# Substitutions in a minibinder against a Bacteroides protein

The target is an alpha-L-rhamnosidase C-terminal domain-containing protein from Bacteroides.

Target sequence: MHSSYLYIGTWFIEALGGIQRPEAGFKEFIIAPWINEKGPKQVRSHYNSMYGTIVSNWEVRDGKLDIEVVIPANTTALLKLPNVRLASVKEGGIGWKEAKGVRLESQQKDTVTFALEAGTYHFSAMMCFPHGEVRQAMIE

Starting binder sequence: MKLFFRKGNRSVELDIDDEDAEDFLENLEERAYEFVERHGNEEMYEEFYKILEKLKKALKSGEKYPEFEL

Folding the sequences together gives this model.
Amino acid sequence: MHSSYLYIGTWFIEALGGIQRPEAGFKEFIIAPWINEKGPKQVRSHYNSMYGTIVSNWEVRDGKLDIEVVIPANTTALLKLPNVRLASVKEGGIGWKEAKGVRLESQQKDTVTFALEAGTYHFSAMMCFPHGEVRQAMIE
Amino acid sequence: MKLFFRKGNRSVELDIDDEDAEDFLENLEERAYEFVERHGNEEMYEEFYKILEKLKKALKSGEKYPEFEL
Repeated sequence: MHSSYLYIGTWFIEALGGIQRPEAGFKEFIIAPWINEKGPKQVRSHYNSMYGTIVSNWEVRDGKLDIEVVIPANTTALLKLPNVRLASVKEGGIGWKEAKGVRLESQQKDTVTFALEAGTYHFSAMMCFPHGEVRQAMIE
Repeated sequence: MKLFFRKGNRSVELDIDDEDAEDFLENLEERAYEFVERHGNEEMYEEFYKILEKLKKALKSGEKYPEFEL
């Protein structure tokens, strides 16, 4: 049996808070919360890693995402924010371009990915959920 | 309603409006179908539906702080 026992129960936990590790023993990880228009409005999650506690606490209110993440010392993370407008993203109350320890890694289909150094971060962003009517026209 | 999930060194607490709970469960079921289809494992399908059944029972019972250990 292989160490990749990613049972579906584990998948639930990882999807909600988004804390994910690409491989065991690495000090680089991913935070990619699954945020749904008809899902939870607030999620608090943590993972006790060998480098310290990783935290992902998010809330959506009136279309605004607020998310606190804690990246332990001697680690780095990719933060993937689904369905946010990049121009609206702030960290610590200032625009993301001015924030220390934050670098834009990519932007694809309204998913914005930041590379984060160790630290505690408070992001906010306006969300842009897709309207569903267009997707039906492409399939059938 | 508030739900708490724990597995080993991980935990998640979520807060979902009662009016969204049914749609949330439907979304979870759809996502789990996608996950099972990608992996093609009947055992995972069975395990997933045990978890969903517990969630549905907690929703119907009105349990204030249901906890799940996965």

Every structure and every effect on binding described here is predicted by computation, not measured.

## Arg31Lys

Arg31, in the binder's first helix, lies against the target's Trp11 and Trp34. What happens when it becomes lysine?

Predicted binding stays about the same, and the starting design remains the best design so far. Lys31 touches both tryptophans, although binder Phe5 loses contact with target Ile13. Either long, positively charged side chain seems to suit these aromatic rings.

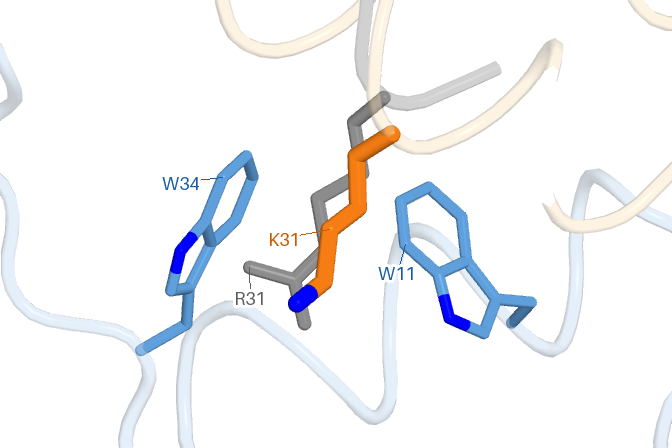
Arg31Lys beside target Trp11 and Trp34, with the old side chain in gray, the new one in orange and target residues in blue. Dashes in these pictures mark polar contacts in a single prediction; the description keeps to bonds found in a majority of the models.

## Glu47Val

In the binder's second helix, Glu47 rests on target Ile8. How does valine fare there?

The modelled interface deteriorates, so Glu47 stays. The variant cannot be placed reliably on the target, which leaves no contacts to explain the result. Valine's poor fit to helices is one possible cause.

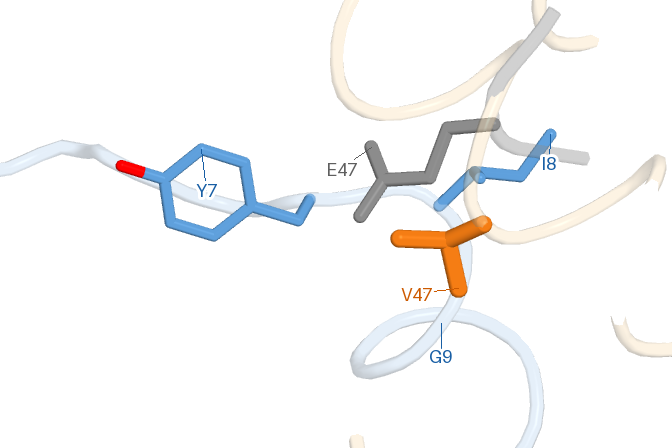
Glu47Val, with the variant laid onto the earlier design's pose, near target Tyr7, Ile8 and Gly9.

## Phe35Tyr

Phe35, in the binder's first helix, touches target Ile8 and Trp11. What does the added hydroxyl of tyrosine do?

It makes little difference to predicted binding and is not kept. Tyr35 holds on to target Trp11 but leaves Ile8. Among other shifts, target Arg44 gains a salt bridge with binder Glu13 but also comes near the like charge of binder Lys2, so gains and losses may cancel.

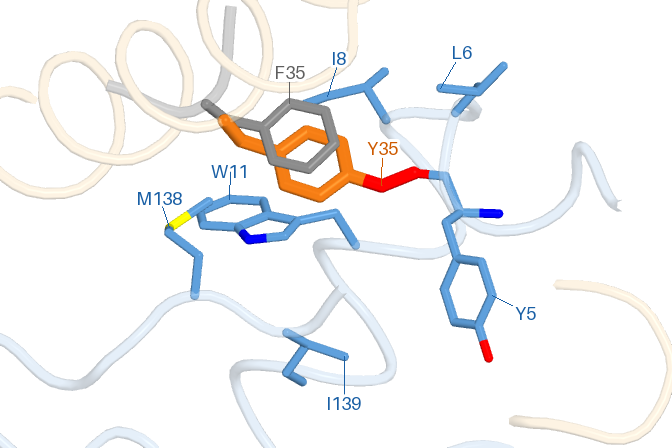
Phe35Tyr among target residues including Tyr5, Ile8 and Trp11.

## Ile16Val

Ile16, on the binder's second strand, sits against Gly39 and Pro40 in a target loop. What follows from shortening it to valine?

This substitution is predicted to diminish binding, and isoleucine is retained. No trustworthy arrangement of the complex emerges, so the reason is uncertain. Isoleucine's extra carbon may be needed to reach a loop where glycine offers no side chain.

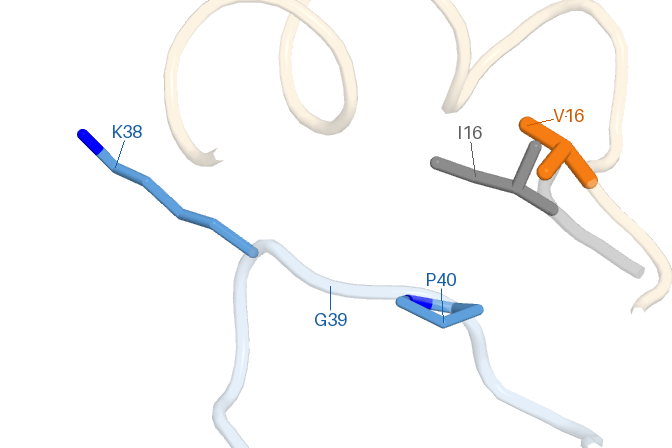
Ile16Val next to target Lys38, Gly39 and Pro40.

## Arg10His

Arg10, on the binder's second strand, touches target Ile13, Glu14 and Tyr47 and forms a salt bridge with that glutamate. How does histidine compare?

The modelled interface improves, making this the best design so far. His10 gives up the salt bridge but keeps the same neighbors and adds target Ile19. Elsewhere, binder Lys7 reaches target Ile13, binder Phe24 trades target Leu16 for Trp34, and binder Ser11 loses its side-chain hydrogen bond to target His46. A compact ring may fit this partly nonpolar patch well enough to outweigh the lost charge pairing.

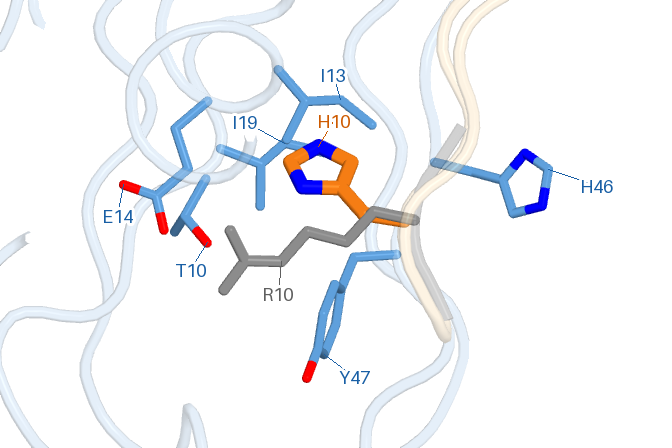
Arg10His among target residues including Ile13, Glu14, Ile19 and Tyr47.

## Ser11Ala

Ser11, next along the binder's strand, now holds target His46 through a hydrogen bond between backbones. What if it becomes alanine?

The modelled interface is about as good as before, and serine stays. Ala11 makes the same backbone bond, which suggests that the serine hydroxyl contributes little in this design.

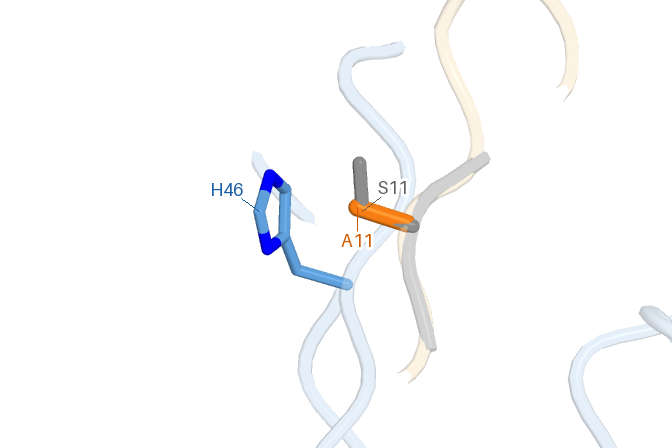
Ser11Ala beside target His46.

## Asp15Val

Farther along the binder's second strand, the backbone of Asp15 pairs with that of target Lys41 and Gln42. What is the effect of valine here?

Predicted binding hardly moves, so the substitution is set aside. Val15 preserves the pairing and leans on target Gln42, while binder Glu47 gains a hydrogen bond to the backbone of target Ile8 and binder Leu70 meets target Phe12. Position 15 appears to work mainly through its backbone.

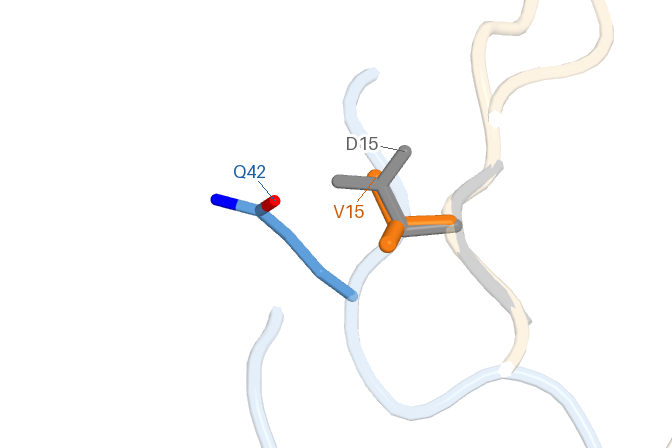
Asp15Val beside target Gln42.

## Ala32Ile

Ala32, in the binder's first helix, only grazes target Ile8 and Trp11. What comes of a trial with the larger isoleucine?

There is no clear change in predicted binding, and alanine is kept. Ile32 does settle against both target residues, but this added nonpolar contact brings no evident benefit, and the contacts do not show why.

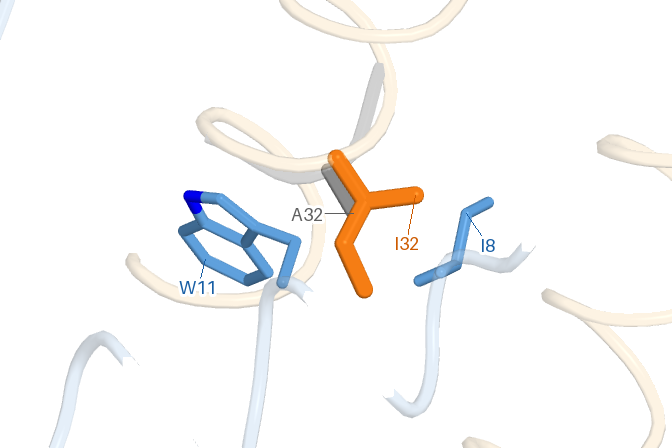
Ala32Ile next to target Ile8 and Trp11.

## Asn9Gly

Asn9 sits in the loop between the binder's first two strands. It touches target Tyr47 and Asn48 and hydrogen bonds to the backbone of Asn48 through both its own backbone and its side chain. What happens with glycine?

Asn9Gly is predicted to boost binding greatly, and it joins Arg10His in the best design so far. Gly9 retains only the backbone bond to target Asn48. Nearby, binder Lys7 gains contact with target Gly9, binder Val12 with target Gly17, and binder Leu14 with target Val43, while some contacts with target Trp11, Phe12 and Leu16 fall away. Glycine can adopt backbone angles that other residues find costly, so it may relax the turn and let the strands seat better.

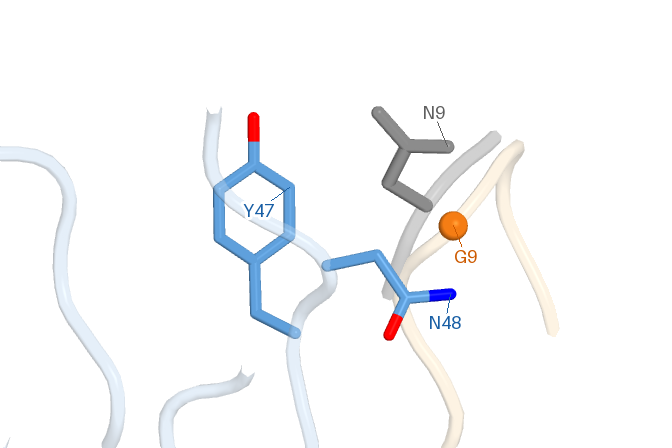
Asn9Gly beside target Tyr47 and Asn48.

## Ser11Thr

Binder Ser11 still pairs, backbone to backbone, with target His46. How does this strand position respond to threonine?

The modelled interface deteriorates sharply, and serine is retained. Thr11 keeps the backbone bond and presses on target His46. However, binder Lys7 loses target Gly9 and Ile13, binder Val12 loses target Gly17, and the contacts that fell away with Asn9Gly return. Since alanine is tolerated in an earlier design, the likely trouble is threonine's branched bulk, which may push the strands out of their new seating.

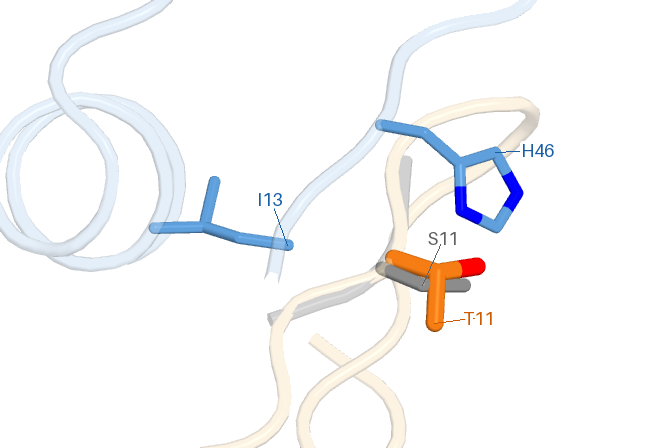
Ser11Thr near target Ile13 and His46.

## Phe48Ala

Phe48, in the binder's second helix, lies against target Phe12. What does trimming it to alanine do?

The modelled interface improves, and Phe48Ala is carried forward in the best design so far. Despite its size, Ala48 touches both target Ile8 and Phe12. Binder Lys7 gains a hydrogen bond to target Thr10, and binder Leu28 regains target Trp11. Removing the ring probably lets the target's helix nestle closer to the binder.

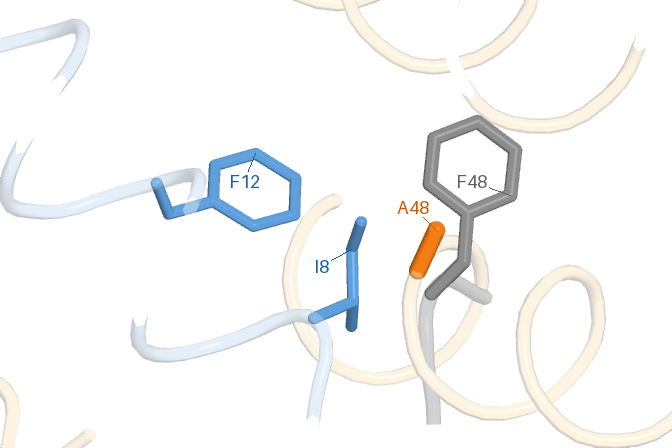
Phe48Ala next to target Ile8 and Phe12.

## Asn27Met

Asn27, in the binder's first helix, contacts target Trp34. How does methionine do in its place?

Predicted binding is essentially level, so asparagine stays. Met27 keeps target Trp34 and extends to Asn36 and Lys38. These added neighbors are polar loop residues, which may offer little reward to a flexible, nonpolar side chain.

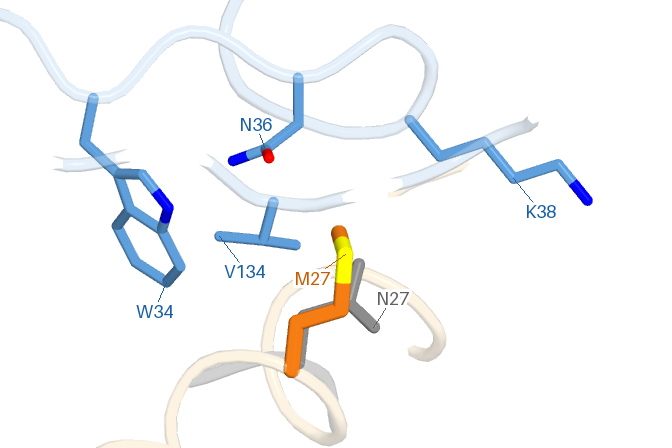
Asn27Met among target Trp34, Asn36, Lys38 and Val134.

## Glu37Asp

Glu37, in the binder's first helix, has no lasting contact with the target. Does shortening it to aspartate matter?

The modelled interface neither improves nor deteriorates appreciably, and the substitution is dropped. Asp37 also makes no consistent contact, so an unchanged charge away from the interface plausibly goes unnoticed.

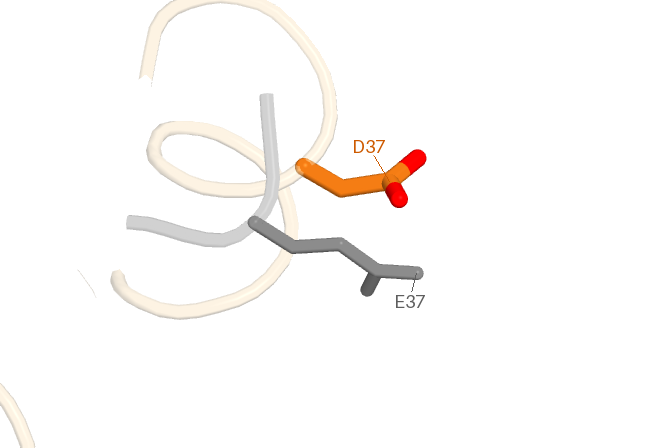
Glu37Asp, with no target residue close enough to be drawn.

## Lys7Arg

Lys7, on the binder's first strand, now touches target Tyr7, Gly9, Thr10 and Ile13 and hydrogen bonds to Thr10. What changes with arginine?

Binding is expected to be much the same, and lysine remains. Arg7 keeps the hydrogen bond and those neighbors except target Gly9, while binder Phe35 loses target Tyr5. Both side chains offer a long stem and a hydrogen-bonding tip, which seems to be enough here.

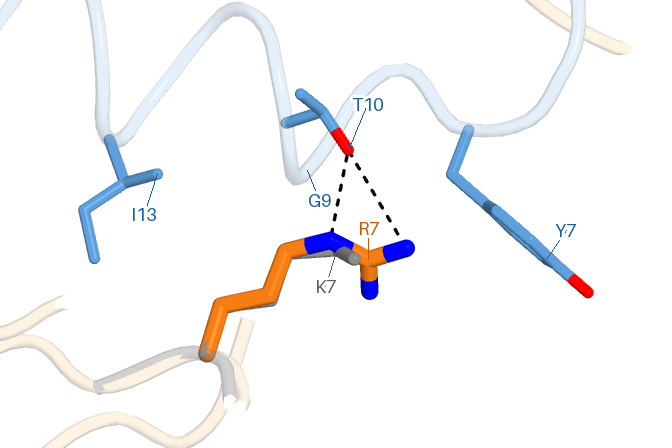
Lys7Arg among target Tyr7, Gly9, Thr10 and Ile13.

## Glu30Ala

Glu30, in the binder's first helix, does not consistently touch the target. What happens when alanine removes its charge?

This trial leaves predicted binding about where it was, and glutamate is kept. Ala30 likewise finds no regular partner, and binder Val36 slips away from target Ile8. The charge at position 30 appears unimportant to the interface.

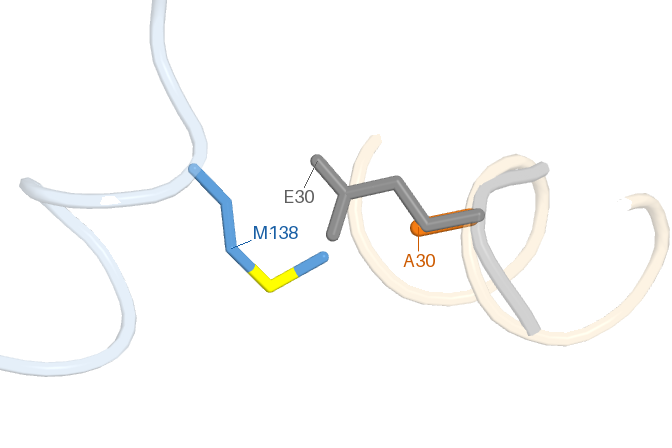
Glu30Ala near target Met138.

## Ile51Met

Ile51, in the binder's second helix, rests on target Phe12. How does the longer, unbranched methionine fare?

It is predicted to diminish binding severely, so isoleucine stays. Met51 touches target Ile8 as well as Phe12, and binder Phe5 and Leu55 also meet that phenylalanine. Yet binder Lys7 loses target Gly9 and Ile13, along with its hydrogen bond to Thr10. The longer side chain may shift the target's helix, adding contact on one side at the expense of the other.

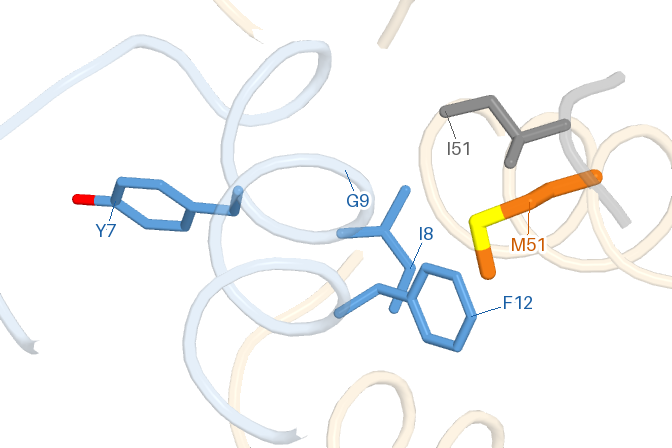
Ile51Met among target Tyr7, Ile8, Gly9 and Phe12.

## Which design comes out ahead?

The best design overall carries Asn9Gly, Arg10His and Phe48Ala. Together they are predicted to boost binding greatly over the start, and the interface is modelled with confidence.

Final binder sequence: MKLFFRKGGHSVELDIDDEDAEDFLENLEERAYEFVERHGNEEMYEEAYKILEKLKKALKSGEKYPEFEL

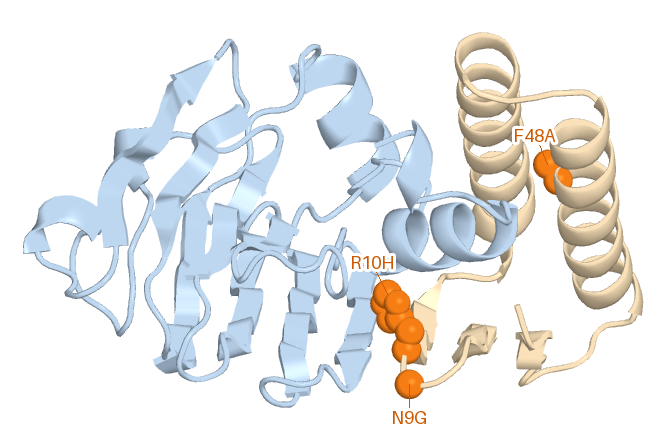
The whole final complex, with the target in pale blue, the binder in pale orange and the side chains that differ from the start as orange spheres.

## What does this target want from a binder?

The predictions favor a binder whose backbone, at positions 9, 11, 13 and 15, pairs with the target strand running from Lys41 to Asn48. Along this stretch of the binder they favor glycine in the turn at 9, histidine over arginine at 10, a small unbranched residue at 11, and isoleucine over valine at 16.

The other main surface is the target's helix around Ile8, Trp11, Phe12 and Ile13, together with nearby Trp34. Nonpolar binder residues such as Phe5, Val12, Phe24 and Leu28 cover it in the model, though no trial varies them. Here the predictions favor a binder with a small alanine at 48 and isoleucine at 51. They accept lysine or arginine at 7 and 31, and phenylalanine or tyrosine at 35.

The substitutions to avoid, by these predictions, are threonine at 11 and methionine at 51, both of which loosen binder Lys7 from the target's helix, and valine at 16 or 47. Extra contact at binder positions 15, 27 and 32 earns no clear gain. Every predicted improvement comes from a smaller side chain, which suggests that this target rewards room to sit closely more than added bulk.